# Side-chain swaps in a minibinder against a Gordonia YbaB/EbfC family DNA-binding protein

Target sequence: MSVMDEVQRTAERQLDMLEDVQRKLGTLTVQETGDDGRVTVDVDVSGAMIGLRLSAGAGNGRPAALADAIVRTAVRAATRVFTERAEIMSEFVAQFTELTGESLEPDSESVRPTFREPETEGES

Starting 67-residue minibinder: MVEEARRLFEEMLERGPTDESFLEVVSTVPGYILIALGRGEFDAARRMLELKIEYSPKAGEALRRNS

Folding the sequences together gives this model.
């Protein structure tokens, strides 16, 4: 089993992991409730509201209270989805990095070229 | 970064790969991939993983022929 074979096999596993994490993130939605269950909000992985359901008595019949309940519920939903996204990515990156280490010796902290973009400072 | 990774693999093949030059390139590409992942650039990360899959057998063949 050559080093090239091991590197190729590891990359194939990492590609599968990437496809899986992309699918998991692409289907990640969070549902939150507010106003004692009368407001339900669904958000997607970007934090965008993709669903809103209201039941009888939402906001106690007051539009301002209802608007506030919707915003608060949406903020909680977005916070949760961002937290879940971060947990998924953290676990994925750890596993991805572990696979890379299995196929290679630990590298030194030697200086290697860092590609950096030029600053957009057009005045002289 | 995808084009830079491709350039690294192509240069390695043109110069005649060795175990050292191949490992040098493949140890650089994971860094590019992690940067792309940190930016949310999943397609770029995928492209770079595909490059590793594409070029590993080409490097192995070239190594065997160059002995």
């Amino acid at each position: 089993m050559s080093v090239m074979d091991e590197v190729q096999r590891t990359a194939e596993r990492q590609l599968d992991m990437l496809e899986d994490v992309q699918r998991k993130l692409g289907t990640l939605t969070v549902q939150e409730t507010g106003d004692d269950g009368r407001v339900t909000v669904d958000v997607d992985v970007s934090g965008a509201m993709i669903g809103l359901r209201l039941s009888a008595g939402a906001g106690n019949g007051r539009p301002a209270a209802l608007a506030d309940a919707i915003v608060r519920t949406a903020v909680r939903a977005a916070t949760r989805v961002f937290t879940e996204r971060a947990e998924i990515m953290s676990e994925f990156v750890a596993q991805f990095t572990e696979l890379t280490g299995e196929s290679l010796e630990p590298d030194s902290e030697s200086v290697r070229p860092t590609f950096r973009e030029p600053e957009t400072e057009g005045e002289s | 970064m995808v084009e830079e990774a491709r350039r690294l693999f192509e240069e390695m093949l043109e110069r005649g790969p060795t175990d050292e030059s191949f490992l040098e390139v493949v140890s650089t590409v994971p860094g590019y991939i992690l940067i792309a992942l940190g930016r949310g650039e999943f397609d770029a990360a995928r492209r770079m993983l595909e490059l590793k899959i594409e070029y590993s057998p080409k490097a192995g063949e070239a190594l065997r022929r160059n002995s």

The site on the YbaB/EbfC protein was largely helical and hydrophobic, and comprised two stretches, V3 to L25 and M89 to T100. Binder helix 2 lay against target V3, M4, V7, F92, F96 and T100, while helix 3 ran along the first stretch and also reached M89 and F96.

All structures and binding effects described here were predicted by computation, not measured. Each step applied one or more swaps to the best design so far and was compared with it.

## Step 1: L49H

Binder L49, on helix 3, sat against target A11, Q14, L15 and F96 and was replaced by histidine. Predicted affinity fell sharply, and the swap was dropped. The variant could not be placed reliably on the target, so its contacts were unknown. A polar imidazole ring probably suited this mostly nonpolar patch poorly.

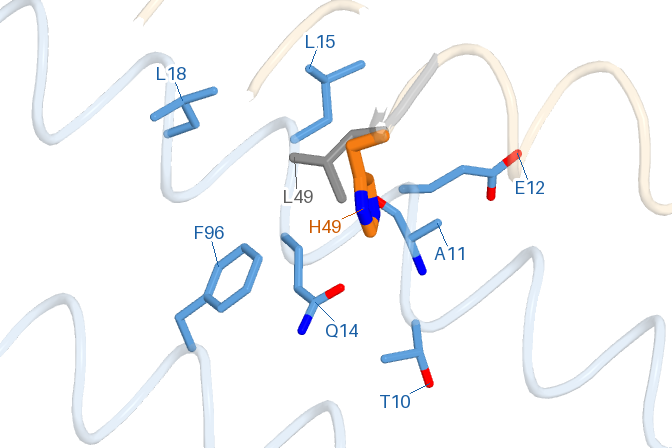
L49H overlaid on the earlier pose near target A11, Q14, L15 and F96, with the old side chain gray, the new one orange and target residues blue. Throughout, dashed lines are the polar contacts of just the one model drawn; the text counts only contacts that most of the models share.

## Step 2: I33E, L37F and F42Y

Before these swaps, binder I33 touched target F96, L37 touched F92, and F42 lay among L18, Q22, L25 and M89. The combination was computed to be strongly unfavorable and was not kept. E33 still met target F96 and F37 reached M89, F92 and V93, but Y42 only grazed L18 and Q22. The binder shifted, and its F22 and V26 lost their packing. A charge or hydroxyl beside nonpolar surface may have been costly, although no swap was isolated.

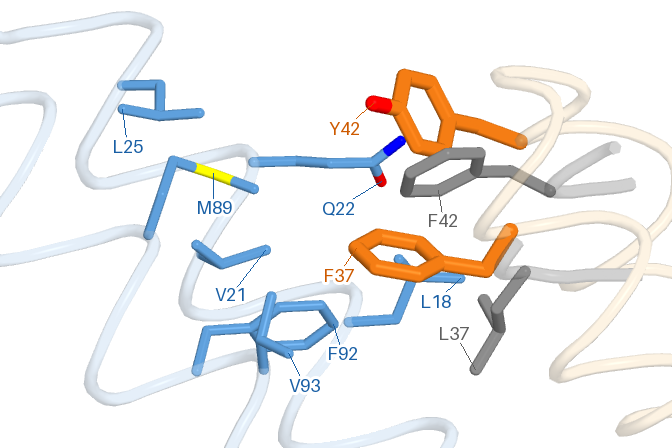
F42Y and L37F beside target L18, Q22, L25, M89, F92 and V93.

## Step 3: D19E

Binder D19, on helix 2, only brushed target M4 and was lengthened to glutamate. Computed binding went up, and the swap was carried forward. E19 made light contact with target V3, and binder F22 gained packing there, while binder L34 lost target F96. The extra methylene may have eased the fit at this edge, but these small changes did not clearly explain the gain.

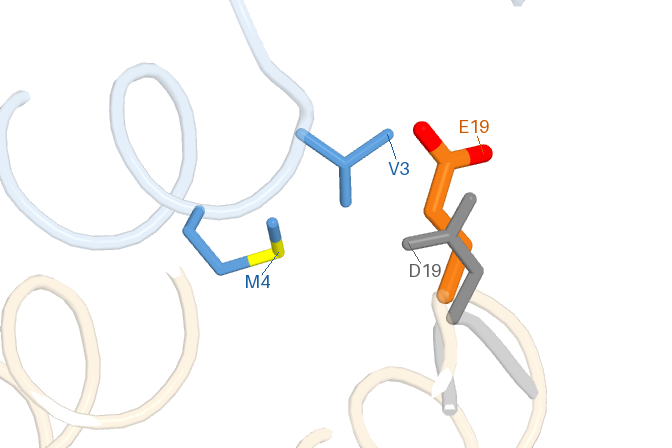
D19E beside target V3 and M4.

## Step 4: L49M

Methionine replaced binder L49, which contacted target A11, Q14, L15 and F96. This was predicted to destabilize the complex, so leucine stayed. M49 exchanged target A11 for L18, and binder P30 and L34 gained contact with target F96. Hydrophobicity alone seemed insufficient, perhaps because the longer, more flexible chain fitted less snugly.

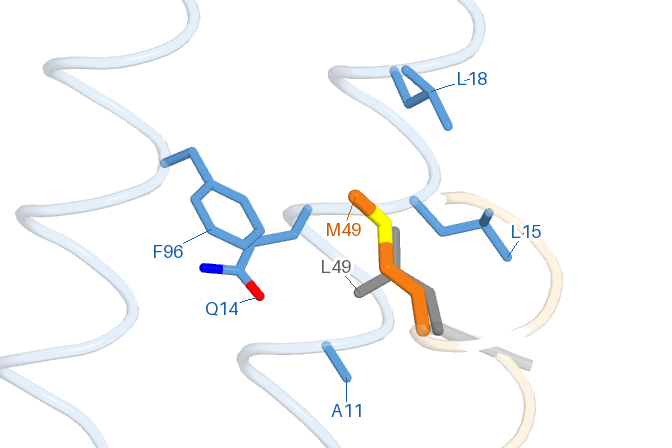
L49M among target A11, Q14, L15, L18 and F96.

## Step 5: L49V

The same binder leucine, between target A11, Q14, L15 and F96, was shortened to valine. Computed binding went down steeply, and the swap was discarded. V49 kept the first three partners and added L18 but did not reach F96. A new hydrogen bond from binder K52 to target Q14 did not compensate. Together, the three replacements suggested a need for leucine's particular length, branching and nonpolar character.

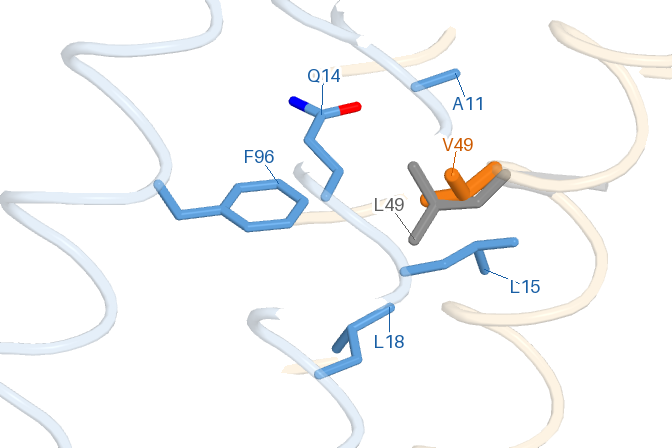
L49V near target A11, Q14, L15, L18 and F96, with the old binder overlaid on the new pose.

## Step 6: P30R, P57L and L63I

Binder P30, on helix 2, rested on target T100, while P57 and L63, on helix 3, met target Q8 and M4, respectively. With all three swapped, predicted affinity rose, giving a new best design so far. R30 kept target T100 and formed a salt bridge with E102, while L57 and I63 retained their predecessors' partners. Charge pairing or the removal of helix-disrupting prolines could have helped, but the contributions were not separable.

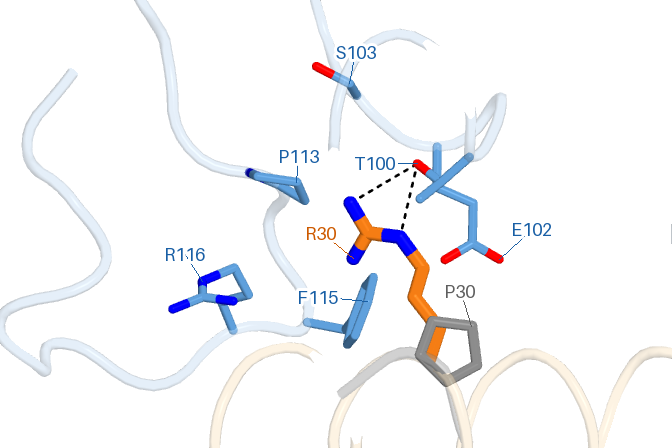
P30R near target T100, E102 and S103, with the old binder overlaid on the new pose.

## Step 7: G38A

Binder G38, on helix 2, had no consistent target contact and became alanine. Computed binding was essentially unchanged, and glycine was retained. The added methyl group found no steady partner either, which probably explained its lack of effect.

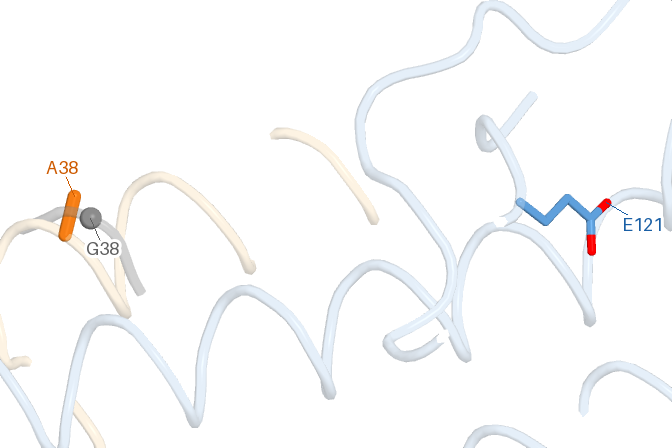
G38A shown with target E121.

## Step 8: L34F, S56N and I63K

Binder L34 lay against target F96 and T97, and both S56 and I63 touched target M4. Their joint replacement was computed to be unfavorable and was set aside. F34 added target T100, and N56 hydrogen-bonded to Q8 and the M4 backbone, but K63 scarcely reached M4. Binder R30 also lost its salt bridge. Poorer nonpolar packing around target M4 may have outweighed the new hydrogen bonds, though any of the swaps could have contributed.

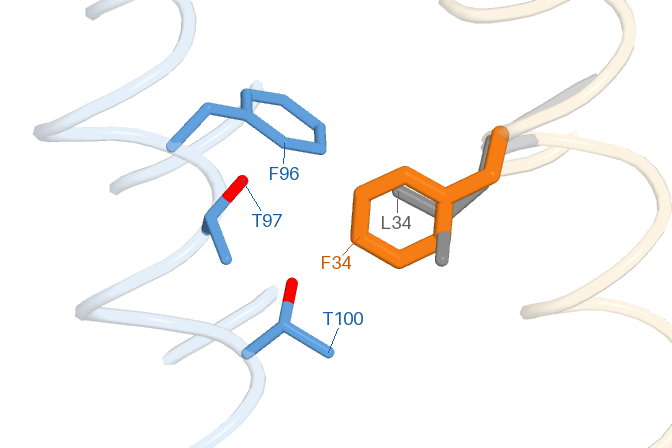
L34F near target F96, T97 and T100, with the old binder overlaid on the new pose.

## Step 9: F22K, G31V and F42L

Binder F22 covered target M4 and V7, G31 had no steady partner, and F42 met target L18, Q22, L25 and M89. Predicted affinity fell with these swaps, and none was kept. The binder moved, K22 lost target V7, L42 lost target L25, and V31 stayed out of contact. Removing aromatic rings from both ends of the interface plausibly loosened the fit.

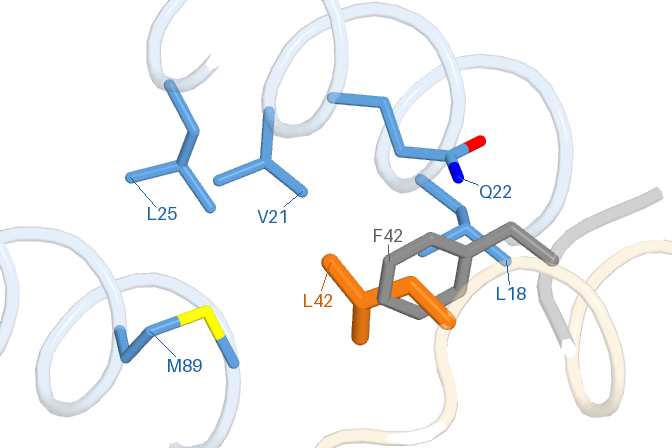
F42L beside target L18, V21, Q22, L25 and M89.

## Step 10: G31A

Alanine replaced binder G31, a helix 2 residue without lasting target contact. Predicted affinity held level, and the swap was not adopted. A31 likewise engaged nothing. The salt bridge between binder R30 and target E102 disappeared, suggesting that it had contributed little.

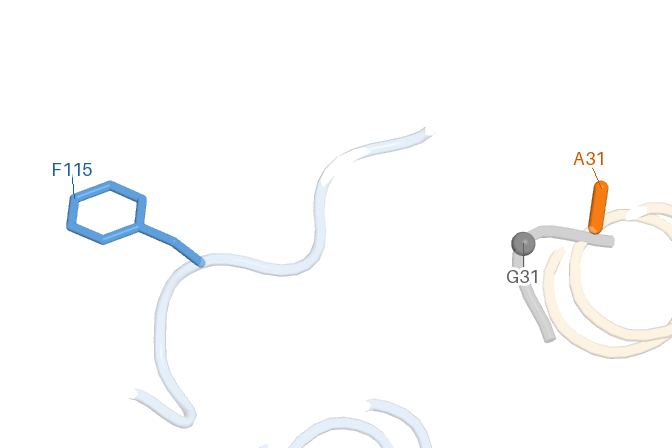
G31A shown with target F115.

## Step 11: L8R, L37F and L57P

Binder L8, on helix 1, had no steady target contact, L37 touched target F92 and F96, and L57 touched target Q8. The three swaps were predicted to stabilize the complex and were carried forward. F37 spanned both target stretches, contacting L18, V21, M89, F92 and V93. Binder R8 remained unengaged, and the restored P57 only skimmed target Q8.

The larger ring's broad hydrophobic packing was a plausible explanation, although L37F was never tested alone. Its presence here suggested that the loss in step 2 arose from the accompanying swaps or the different background.

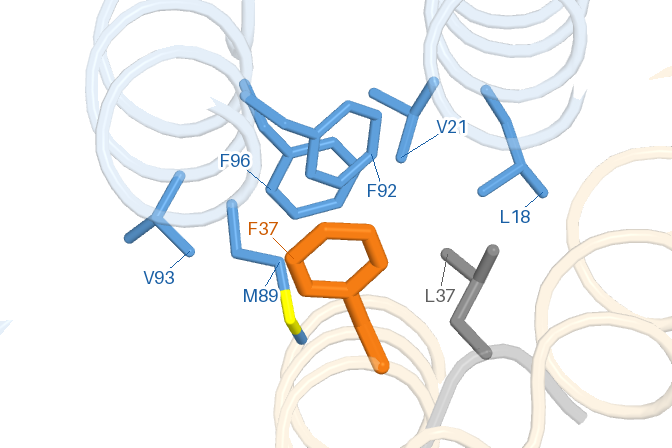
L37F among target L18, V21, M89, F92, V93 and F96.

## Step 12: A45V

Binder A45, on helix 3, lay just within reach of target L18 and was enlarged to valine. The change was computed to be neutral, so alanine stayed. V45 packed more fully against L18, but binder F37 already contacted that residue, perhaps leaving little to gain.

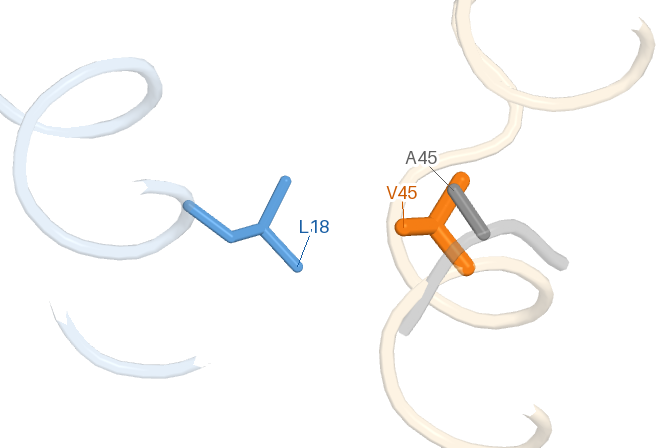
A45V beside target L18.

## Step 13: E19Q

Binder E19, which now rested on target V3, was exchanged for uncharged glutamine. Computed binding hardly moved, and glutamate was kept. Q19 preserved the contact. Taken with step 3, this suggested that length mattered more than charge here.

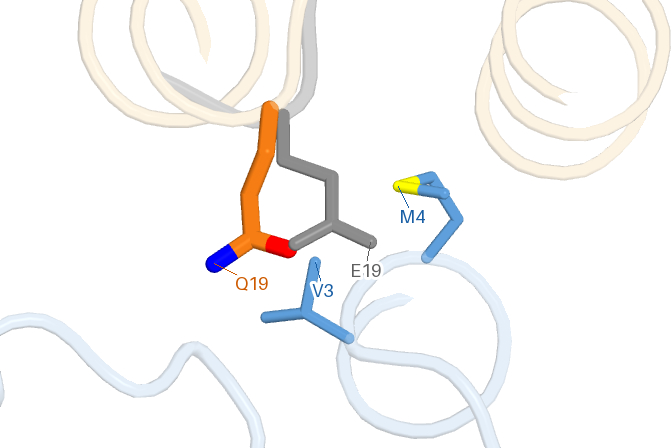
E19Q beside target V3 and M4.

## Step 14: E4D, V26L and L34M

Binder E4, on helix 1, had no regular partner, V26 touched target V7 and E102, and L34 touched target V93 and F96. Computed binding went down, and the swaps were rejected. D4 stayed unengaged, L26 kept only V7, and M34 retained both partners. Binder L49 also lost target A11. Longer side chains on helix 2 may have disturbed neighboring packing, but the cause was not isolated.

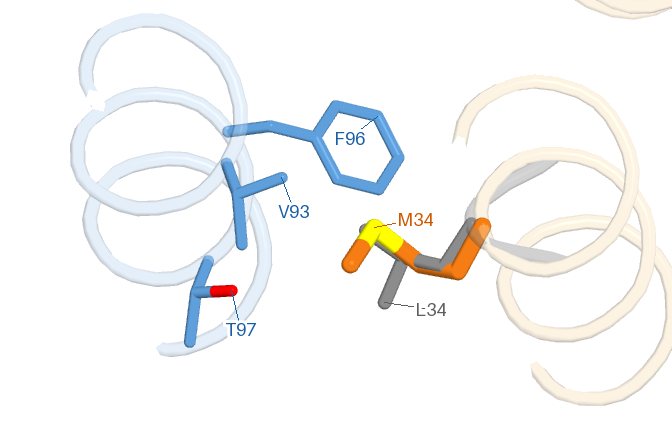
L34M beside target V93, F96 and T97.

## Step 15: R8Q

Glutamine replaced binder R8, which made no sustained contact with the target. Predicted affinity was about the same, and arginine remained. The glutamine also lacked a partner, so the positive charge was unlikely to have driven the gain in step 11.

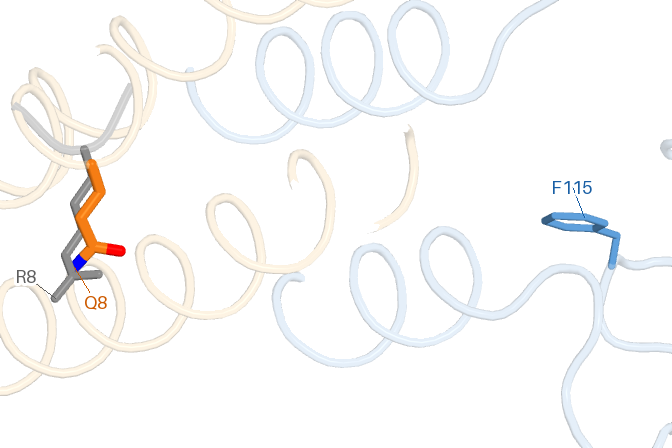
Binder swap R8Q shown with target F115.

## Step 16: F22Y, L23I and G60R

Binder F22 lay on target M4 and V7, L23 met target V3 and L104, and G60 grazed target M4. Together, the swaps left computed binding level and were not retained. Y22 kept both contacts, I23 lost L104, and R60 packed against M4 while forming a salt bridge with target D5. Another aromatic ring seemed acceptable at position 22, although gains and losses could have canceled.

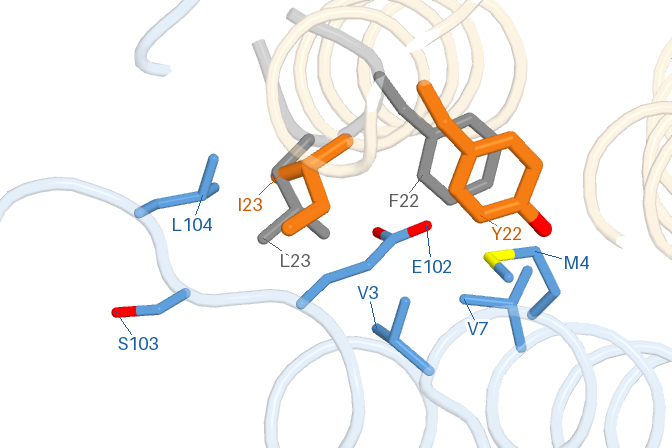
L23I and F22Y near target V3, M4, V7 and L104.

## Step 17: L23Q, R30K and E50F

Binder L23 contacted target V3 and L104, R30 lay along target F96 and T100 with a hydrogen bond to the latter, and E50 brushed target L15. The predicted stability of the complex changed little, so the best design so far stood. Q23 lost L104, K30 kept its packing without the hydrogen bond, and F50 settled against L15. These positions were either tolerant or had offsetting effects.

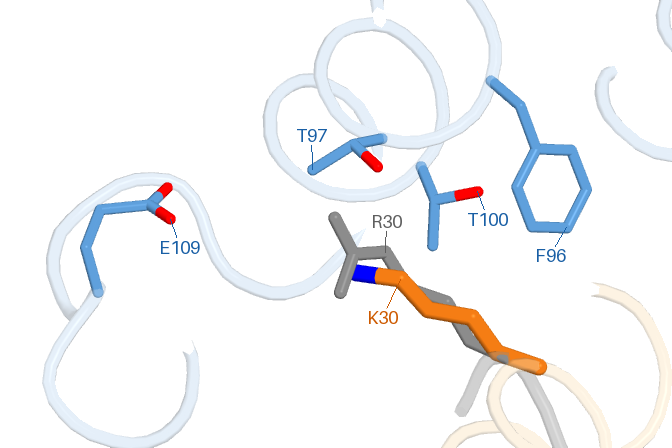
R30K near target F96, T97, T100 and E109.

## Step 18: R8V, F22I and L23Y

Binder R8 had no steady partner, F22 covered target M4 and V7, and L23 touched target V3 and L104. This set was predicted to destabilize the complex and was dropped. V8 stayed out of contact, I22 lost V7, and Y23 left V3 to lie against L104 and P106. Binder E19 and I63 also lost their packing. Reduced coverage of the target's N-terminal end was a likely cause, though not attributable to one swap.

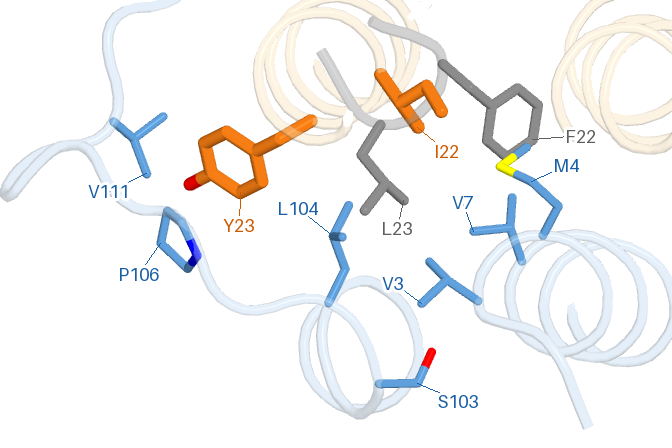
L23Y and F22I near target V3, M4, V7, L104 and P106.

## The final design: L8R, D19E, P30R, L37F and L63I

The best design overall came from step 11, and its predicted affinity was far above that of the start. It carried five swaps, since position 57 had returned to proline.

Final sequence: MVEEARRRFEEMLERGPTEESFLEVVSTVRGYILIAFGRGEFDAARRMLELKIEYSPKAGEAIRRNS

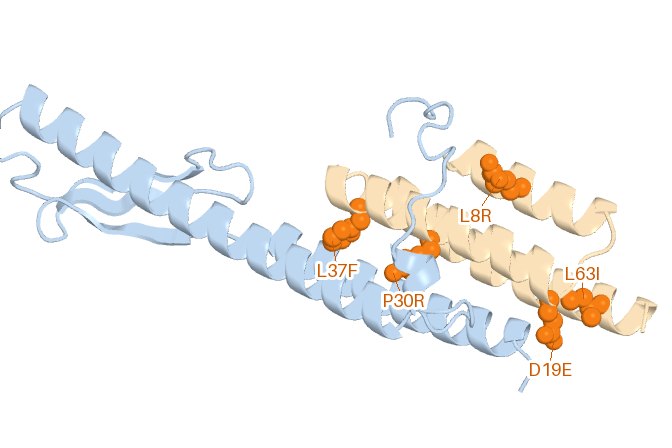
The whole final complex, with the target pale blue, the binder pale orange and side chains that differ from the start as orange spheres.

## What the predictions favored against this target

The predictions favored closely fitted hydrophobic side chains on binder helices 2 and 3. The clearest preference was for leucine at 49, against target A11, Q14 and L15. Grouped swaps gave less direct support for phenylalanine at 37, bridging the two target stretches, phenylalanine at 42, reaching target L25 and M89, and an aromatic ring at 22, covering target M4 and V7. Binder V26, I33, L34, I53 and I63 supplied further aliphatic packing, and R46, which was never varied, hydrogen-bonded to target Q22.

At the edges, the predictions accepted long polar side chains: glutamate or glutamine at binder position 19, and arginine or possibly lysine at 30. Extra salt bridges and hydrogen bonds did not reliably raise computed binding, and small enlargements at 31, 38 and 45 left it level.

The predictions argued against histidine, valine or methionine at binder position 49 and against the shorter aspartate at 19. With less certainty, because the swaps came in groups, they also disfavored losing the ring at 22, replacing L34 or F42, and placing charges at 33 or 63 against the target's nonpolar surface.